Interviewer: A tryptophan stands out at this site, with tyrosines and acidic residues for company. The target is a DUF4145 domain-containing protein from Actinomycetes, or possibly one domain of it: MMLRGRHVEQDGPMVLRGVRETSYYYPPYDYDCPSAPQLHARLSVTEDLIVAWNFGEIAPEVLLEELHTACELVLEELVNKRAKKLSFAQLIAAAAEAGLFHGAHDSEPSTTELLEDLKDLRKNVRHRAAEGARPWLEKRWEHVSVCLERLVRHVNEQNSQSPVTPR

The starting design is a 64-residue minibinder: DRREYRELYEALVEYLEEHARSLEELEEAFREFLERNVGGDPEAPRFLGFFFSRYYREKRRAAR

Structure prediction before any mutation:
């Protein structure tokens, strides 16, 4: 918020979560998620592919697909309490409505914009129109990485607060 | 320039293996490496920060 969000690198920016005031040096991206072992295992693959892409070892469409899958799985864990499959667009909308994107208000792009771009670019890749993937990833890979870390933190908080009841 | 980041990462790992014996020393060693070796490139610290987080977590798990 202009006056409240501005006092506030402390509350808001995902980039600053888990790091000291000098976030540019070592943001600790903590994707450990022991309460959701399948998601945890997937995020380890996601991290490997982020590394490989930053070393120039994989194509951008490979990373784009992986980031879309990772975000989809994390969002499903957070908002989909039912057996019914939700689309990625529905997951984004549900998470935004649940207030899970708080603290991203002053960031550019917003979390909703970031995830909608990811959705659209992945769709383009599947239709063999991948030209936008590389420039977007060069600009946004860190934003997606921070977004994932924040969402995983919400998964861990949610699972530690809620007793698991089999149904 | 991406290949340059691989060389920086490999240098970082070598530095951490040589200069840190504990998780707490790892954070200090990482900060020292950045100050000595990465001045002037604002993107390199963020990139190396991602790698350090993975390295740190792997060491944390191994230390249990």
């Amino acid at each position: 918020m202009m006056l409240r969000g501005r006092h506030v690198e402390q509350d808001g920016p995902m980039v600053l979560r888990g790091v000291r005031e000098t976030s540019y040096y070592y943001p600790p991206y903590d994707y450990d998620c022991p309460s959701a072992p399948q998601l945890h295992a997937r995020l380890s693959v996601t991290e490997d592919l982020i590394v490989a892409w930053n070393f120039g070892e994989i194509a951008p469409e490979v990373l784009l697909e992986e980031l879309h899958t990772a975000c989809e799985l994390v969002l499903e864990e957070l908002v989909n309490k039912r057996a019914k499959k939700l689309s990625f667009a529905q997951l984004i909308a549900a998470a935004a409505e649940a207030g899970l994107f708080h603290g991203a208000h002053d960031s550019e792009p917003s979390t909703t914009e970031l995830l909608e771009d990811l959705k659209d670019l992945r769709k383009n890749v599947r239709h063999r129109a991948a030209e936008g993937a590389r420039p977007w990833l060069e600009k946004r890979w860190e934003h997606v990485s921070v977004c994932l870390e924040r969402l995983v933190r919400h998964v861990n908080e949610q699972n530690s607060q809620s007793p698991v009841t089999p149904r | 320039d991406r290949r340059e980041y691989r060389e920086l990462y490999e240098a970082l790992v070598e530095y951490l293996e040589e200069h840190a014996r504990s998780l707490e020393e790892l954070e200090e060693a990482f900060r020292e490496f950045l100050e000595r070796n990465v001045g002037g490139d604002p993107e390199a610290p963020r990139f190396l920060g991602f790698f350090f987080s993975r390295y740190y977590r792997e060491k944390r798990r191994a230390a249990r």

How do they meet?

Designer: The binder's third helix sets F50 against that tryptophan, target W141, and its arginines against an acidic patch. The first helix reaches target N54 and F55. All structures and outcomes here are model predictions, untested by experiment. Edits name binder residues, and the partners they touch belong to the target. Each trial is compared with the baseline, the best design so far.

Interviewer: What does the first trial, E27A with R54F, do?

Designer: E27, in helix 2, has no lasting contact, while R54, in helix 3, forms salt bridges with target E47 and D48. The pair is predicted to bind worse, with no reliable pose. Phenylalanine cannot pair with those acids, a plausible cost, though E27A may contribute.

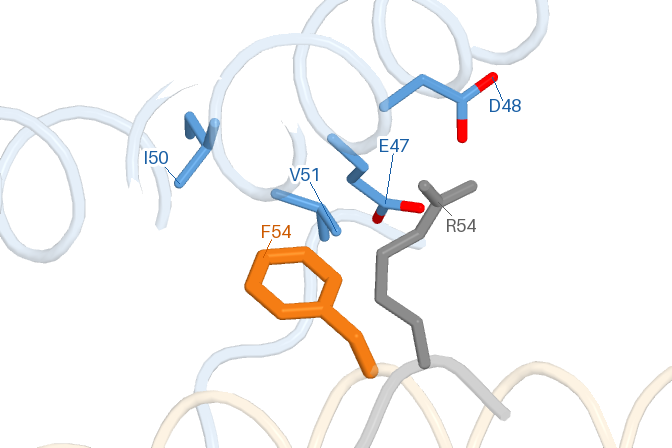
R54F near target E47, D48, I50 and V51, with the old side chain gray, the new one orange and target residues blue. The close-ups each come from a single predicted structure, whose polar contacts are dashed; the text counts only contacts that most of the models share.

Interviewer: And R2K with P45I?

Designer: R2, in helix 1, hydrogen-bonds to target N54, and P45, in helix 3, grazes Y24 and Y25. This ranks worse, and its placement is uncertain. Lysine keeps the charge but may not reproduce arginine's hydrogen bonding.

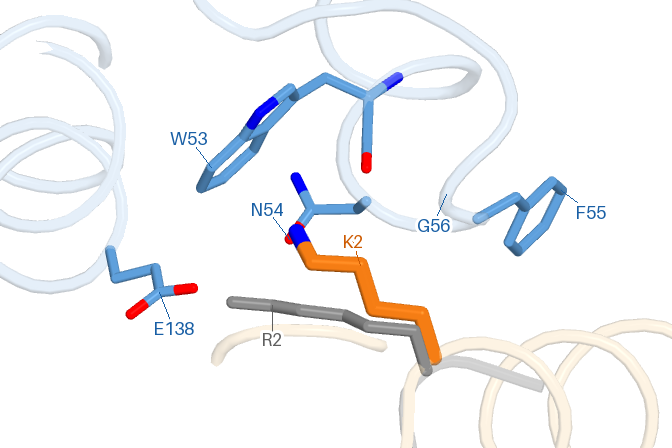
R2K laid onto the baseline pose, near target W53, N54 and F55.

Interviewer: What about R46W, F50K, F51W and R60M together?

Designer: All sit in helix 3. R46 pairs with target E142, F51 rests on V51 and F55, and R60 pairs with D30 and D32. F50 nestles among Y29, Y31, E47, I50, V51, W141 and S145. The set is predicted to be deleterious, and no clear pose emerges. Burying lysine in that largely nonpolar pocket is one likely penalty.

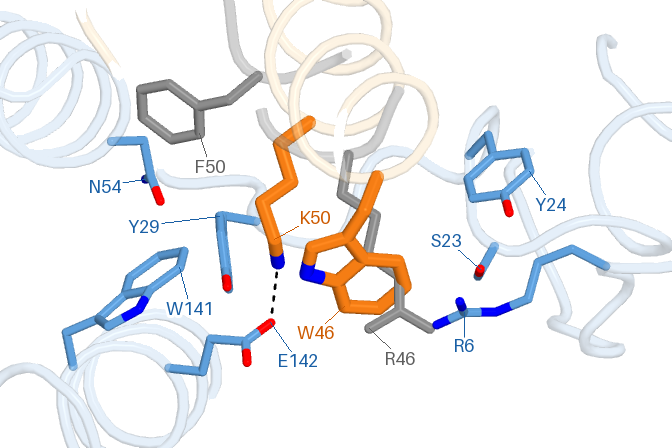
F50K and R46W, with target Y24, Y29, W141 and E142.

Interviewer: Suppose we make F50A and R60E?

Designer: Those residues fill the pocket and pair with the aspartates, respectively. The variant ranks worse and cannot be placed reliably. Alanine would leave a cavity, and glutamate would face like charges, so either could be responsible.

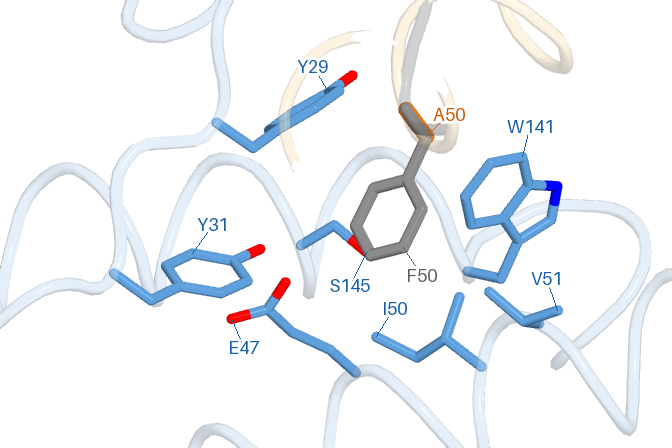
F50A laid onto the baseline pose, among target Y29, Y31, V51 and W141.

Interviewer: How does F30H fare alone?

Designer: F30, in helix 2, leans on target Y25. The edit is predicted to bind worse, leaving the pose in doubt. The smaller, more polar histidine probably packs less well against the tyrosine or within the binder.

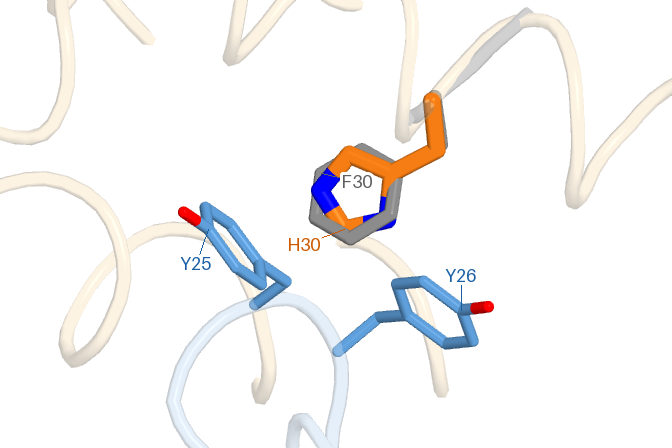
F30H laid onto the baseline pose, beside target Y25 and Y26.

Interviewer: Take S53V with R60N.

Designer: S53, in helix 3, hydrogen-bonds to the backbone of target Y29, and R60 bridges D30 and D32. Together the edits rank worse, without a dependable pose. Valine has no hydroxyl and asparagine no charge, so both interactions are presumably weakened.

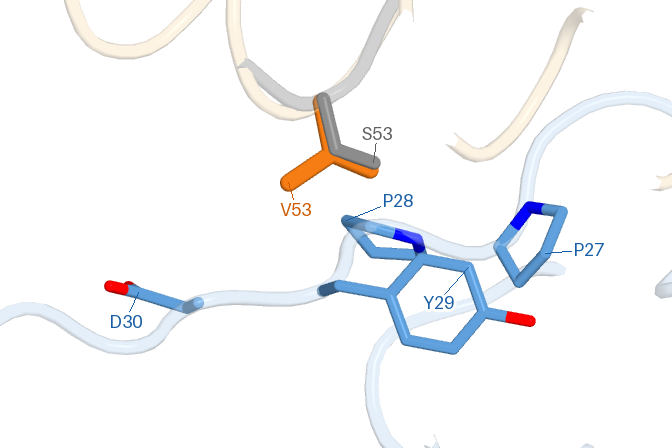
S53V laid onto the baseline pose, by target P28, Y29 and D30.

Interviewer: What happens with F30Y, R31Y, P45V and R54A?

Designer: F30 touches target Y25, R31 skims R20, P45 grazes Y24 and Y25, and R54 pairs with E47 and D48. The combination is predicted to be deleterious, and the geometry is unresolved. Losing R54's charge may matter, but this trial cannot separate it from the rest.

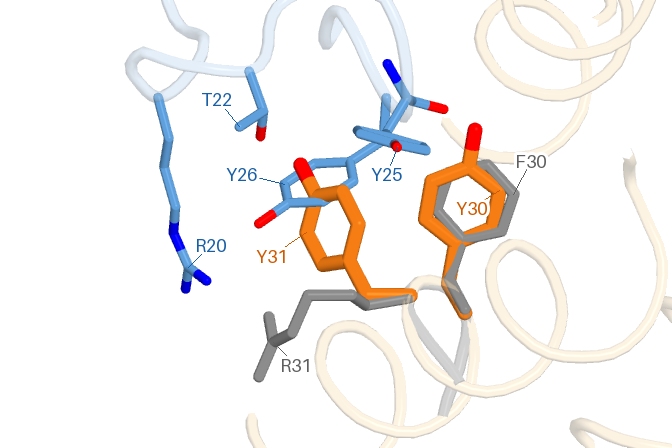
R31Y and F30Y laid onto the baseline pose, near target R20, Y25 and Y26.

Interviewer: And F30D, R31H, F50V and S53Y?

Designer: The old residues meet target Y25, R20, the W141 pocket and the Y29 backbone, respectively. This variant ranks worse, with no convincing pose. Valine may underfill the pocket, tyrosine may crowd the loop, and aspartate is a poor substitute for a nonpolar ring.

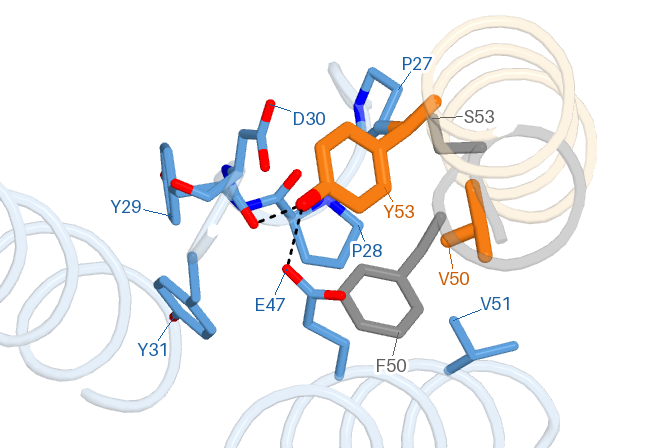
F50V and S53Y, with target P28, Y29, Y31 and V51.

Interviewer: What does L34V do?

Designer: L34, in helix 2, lies against target Y25. Shortening it is predicted to be neutral, so the baseline stays. The pose shifts and valine makes no lasting contact, suggesting that this touch is dispensable.

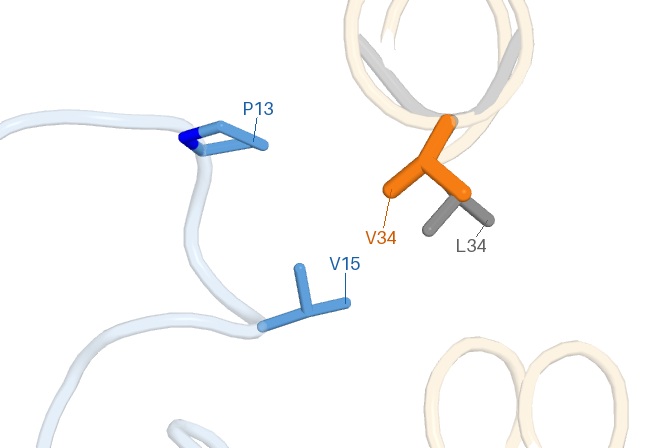
L34V with the old binder laid onto the new pose, near target P13 and V15.

Interviewer: And Y5F?

Designer: Y5, in helix 1, only brushes target F55. The edit ranks about the same and is not kept. Phenylalanine brushes N54 and F55. As the pose moves, binder R54 gains packing on V51, while R2's hydrogen bond and some packing by F47 and F50 disappear. The hydroxyl seems to add little.

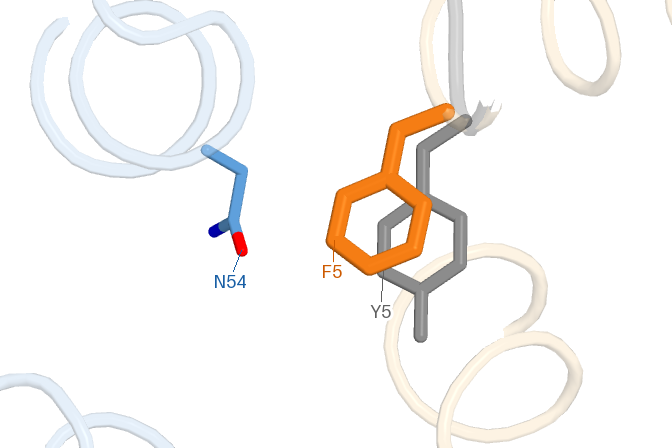
Y5F with the old binder laid onto the new pose, beside target N54.

Interviewer: How about F51T?

Designer: F51 rests on target V51 and F55. Threonine is predicted to bind better and enters the baseline. It only just reaches V51, but the binder shifts and R54 now packs there. Perhaps the smaller side chain lets the helix settle more comfortably, although Y5F gains that same R54 contact without benefit.

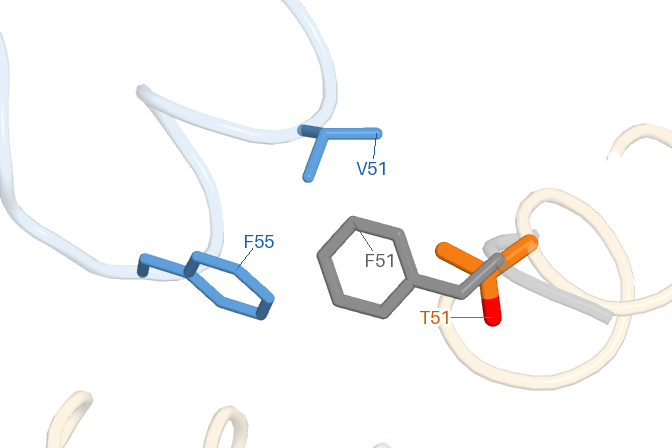
F51T beside target V51 and F55.

Interviewer: Consider E4K, L8F, Y9H and R57Y.

Designer: In helix 1, E4 and L8 have no regular partners, and Y9 lies on target F55. R57, in helix 3, touches D30, pairs with E47 and hydrogen-bonds to the Y29 backbone. The set ranks far worse, with no trustworthy pose. Tyrosine cannot replace that salt bridge, and histidine may cover F55 poorly.

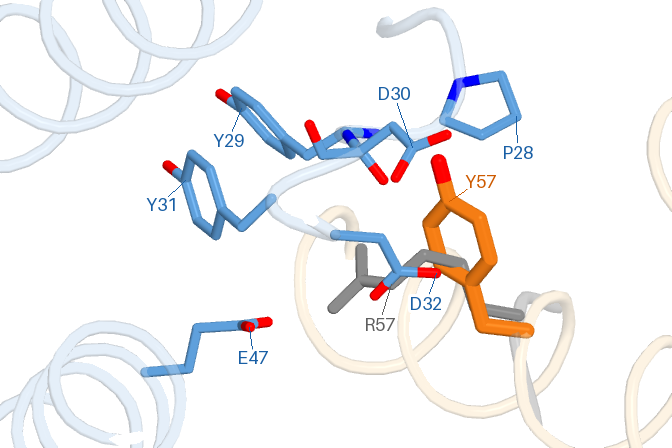
R57Y laid onto the baseline pose, near target Y29, D30, D32 and E47.

Interviewer: What comes of Y5N, R46G, F47M and G49N?

Designer: Y5 brushes target N54 and F55. In helix 3, R46 pairs with E142, F47 covers V51, N54 and F55, and G49 has no stable partner. The combination is predicted to be beneficial, and all four edits carry forward.

N5 hydrogen-bonds to the backbone of target N54 and packs on F55, while M47 keeps contact with N54. G46 and N49 make only glancing contacts. In the shifted pose, binder R2 gains packing on W53, T51 on V51 and F52 on Y26, while S53 loses its packing on Y29. The new hydrogen bond and reduced bulk may outweigh the lost salt bridge, but no single edit can take the credit.

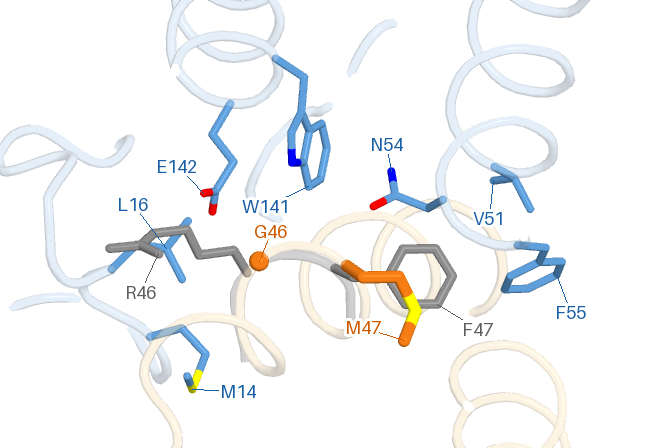
R46G and F47M, with target V51, N54, F55, W141 and E142.

Interviewer: From there, what about R2M, E27M, F50K and R54Q?

Designer: R2 now lies along target W53 through G56, hydrogen-bonding to N54 and pairing with E138, though close to the like-charged R134. E27 touches Y26, F50 fills its pocket, and R54 bridges E47 and D48. This is predicted to bind far worse, with no credible placement. Removing salt bridges while putting a charge into the pocket probably compounds the damage.

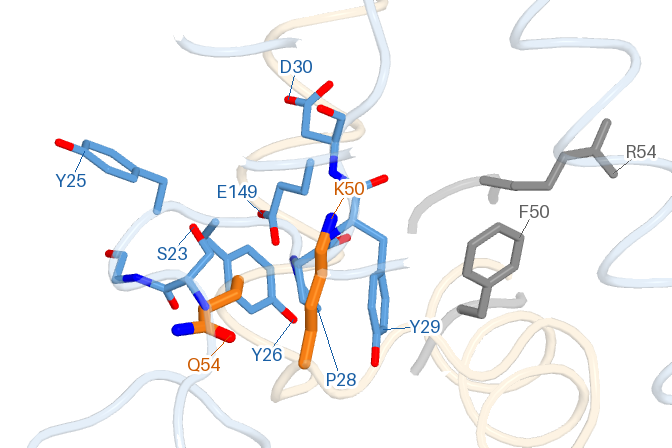
F50K and R54Q laid onto the baseline pose, with target Y26, P28, Y29 and D30.

Interviewer: And F50E with Y56D?

Designer: F50 occupies the pocket, and Y56, also in helix 3, rests on target Y26 and P27. The pair ranks far worse, and the pose is undetermined. Both edits trade rings for acids facing an already acidic site, likely sacrificing packing and adding repulsion.

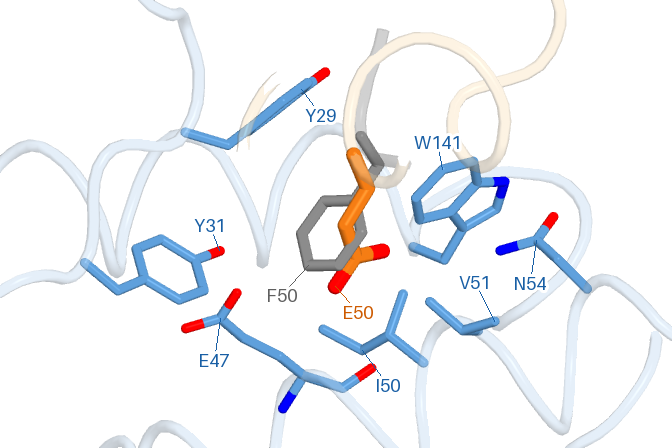
F50E laid onto the baseline pose, among target Y29, Y31, E47 and W141.

Interviewer: What do E28I and P45I do?

Designer: Neither E28, in helix 2, nor P45 holds a target contact in this baseline. The pair is predicted to bind better and is adopted. Neither isoleucine engages the target either. The pose shifts: binder S53 regains packing on Y29 but loses a hydrogen bond to the P28 backbone, R2 leaves F55, and R54 stops packing on E47. The contacts don't explain the gain, which may arise within the binder. P45I also appears in the lower-ranked pair with R2K, so context may matter.

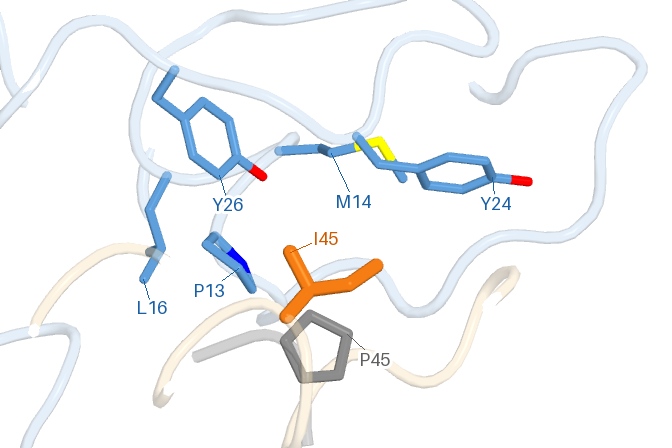
P45I, with target M14, L16, Y24 and Y26.

Interviewer: How do R3F and E27A fare?

Designer: R3, in helix 1, just grazes target F55, and E27 has no persistent partner. The pair is predicted to be strongly deleterious, and the binder cannot be placed with confidence. Such sparse contacts don't account for that. Losing charged surface residues might disturb the binder itself.

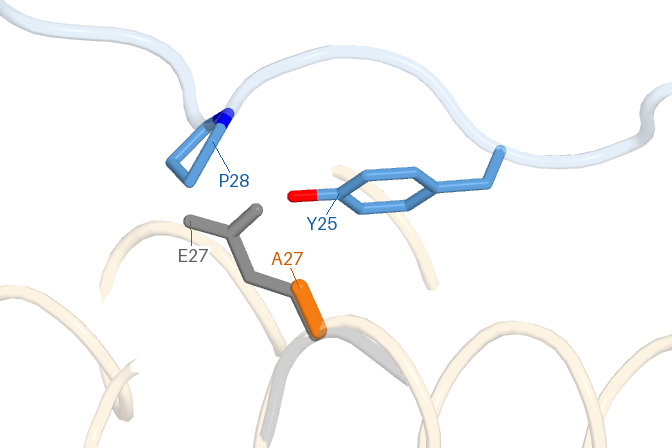
E27A laid onto the baseline pose, near target Y25 and P28.

Interviewer: What about R2K, E35R, I45V and S53N?

Designer: R2 packs on target W53 and N54 and hydrogen-bonds to N54. S53 touches P28 and Y29 and bonds to the Y29 backbone. E35, in helix 2, and I45 lack regular partners. The variant ranks worse. In a shifted pose, K2 packs on W53, N54 and G56 without the hydrogen bond, and N53 bonds to the Y26 backbone instead. R35 and V45 stay unengaged. Losing the original hydrogen bonds is a plausible cause.

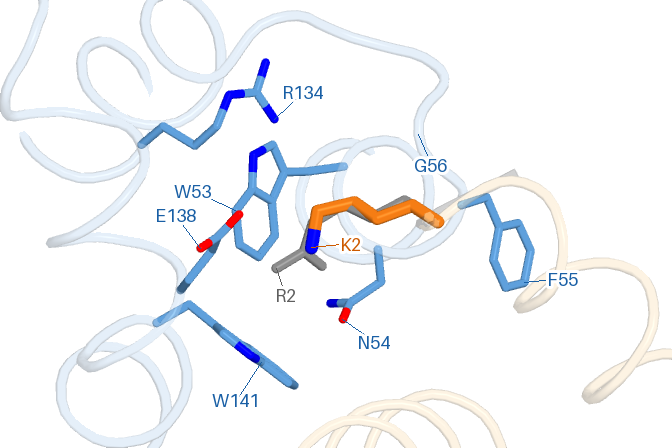
R2K beside target W53, N54, F55 and G56.

Interviewer: And L34M with E35R?

Designer: Neither old residue maintains a target contact in this baseline. The pair is predicted to be neutral and is not kept. M34 reaches target Y24, R35 finds no partner, and the pose shifts so that binder N5 loses its packing on F55. The gain and loss may offset each other.

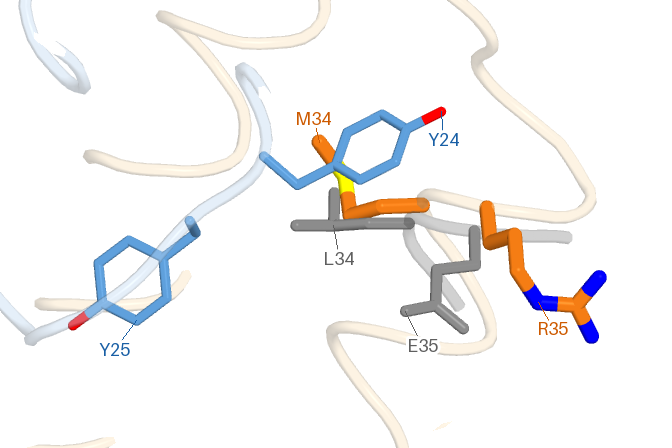
L34M and E35R near target Y24 and Y25.

Interviewer: Which design comes out best overall?

Designer: The one carrying Y5N, E28I, P45I, R46G, F47M, G49N and F51T. It ranks far better than the start, and its predicted interface is confident. Its sequence is: DRRENRELYEALVEYLEEHARSLEELEIAFREFLERNVGGDPEAIGMLNFTFSRYYREKRRAAR

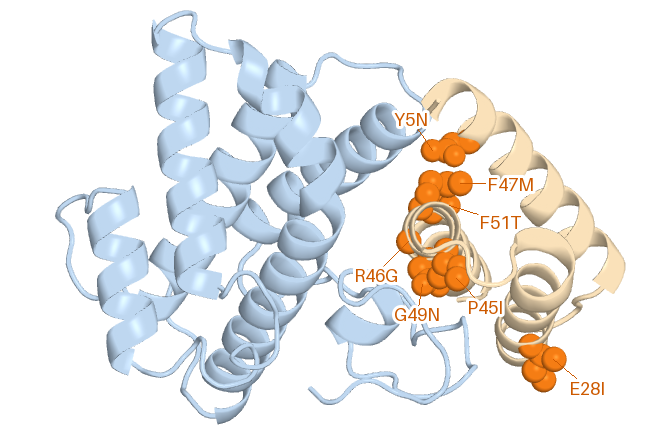
The final complex, with the target pale blue, the binder pale orange and side chains that differ from the start as orange spheres.

Interviewer: So what does this target want from a binder?

Designer: The predictions favor phenylalanine at binder position 50, in the pocket lined by target Y29, Y31 and W141. They favor arginines at 54, 57 and 60, facing target D48, E47, D30 and D32, and a small serine at 53 bonding to the Y29 backbone. Those preferences are inferred from contacts and combined edits.

Single edits support phenylalanine over histidine at binder position 30, against target Y25, and threonine over phenylalanine at 51. Around target N54 and F55, the best design uses arginine at 2 and asparagine at 5 for hydrogen bonds, with Y9 and M47 for packing, and R6 pairing with target E57. Position 34 looks tolerant, and the salt bridge from 46 appears expendable.

The predictions argue against small or charged residues at 50, against neutral or acidic replacements for the arginines facing the acidic patch, and against assuming that a residue with little target contact is free to change.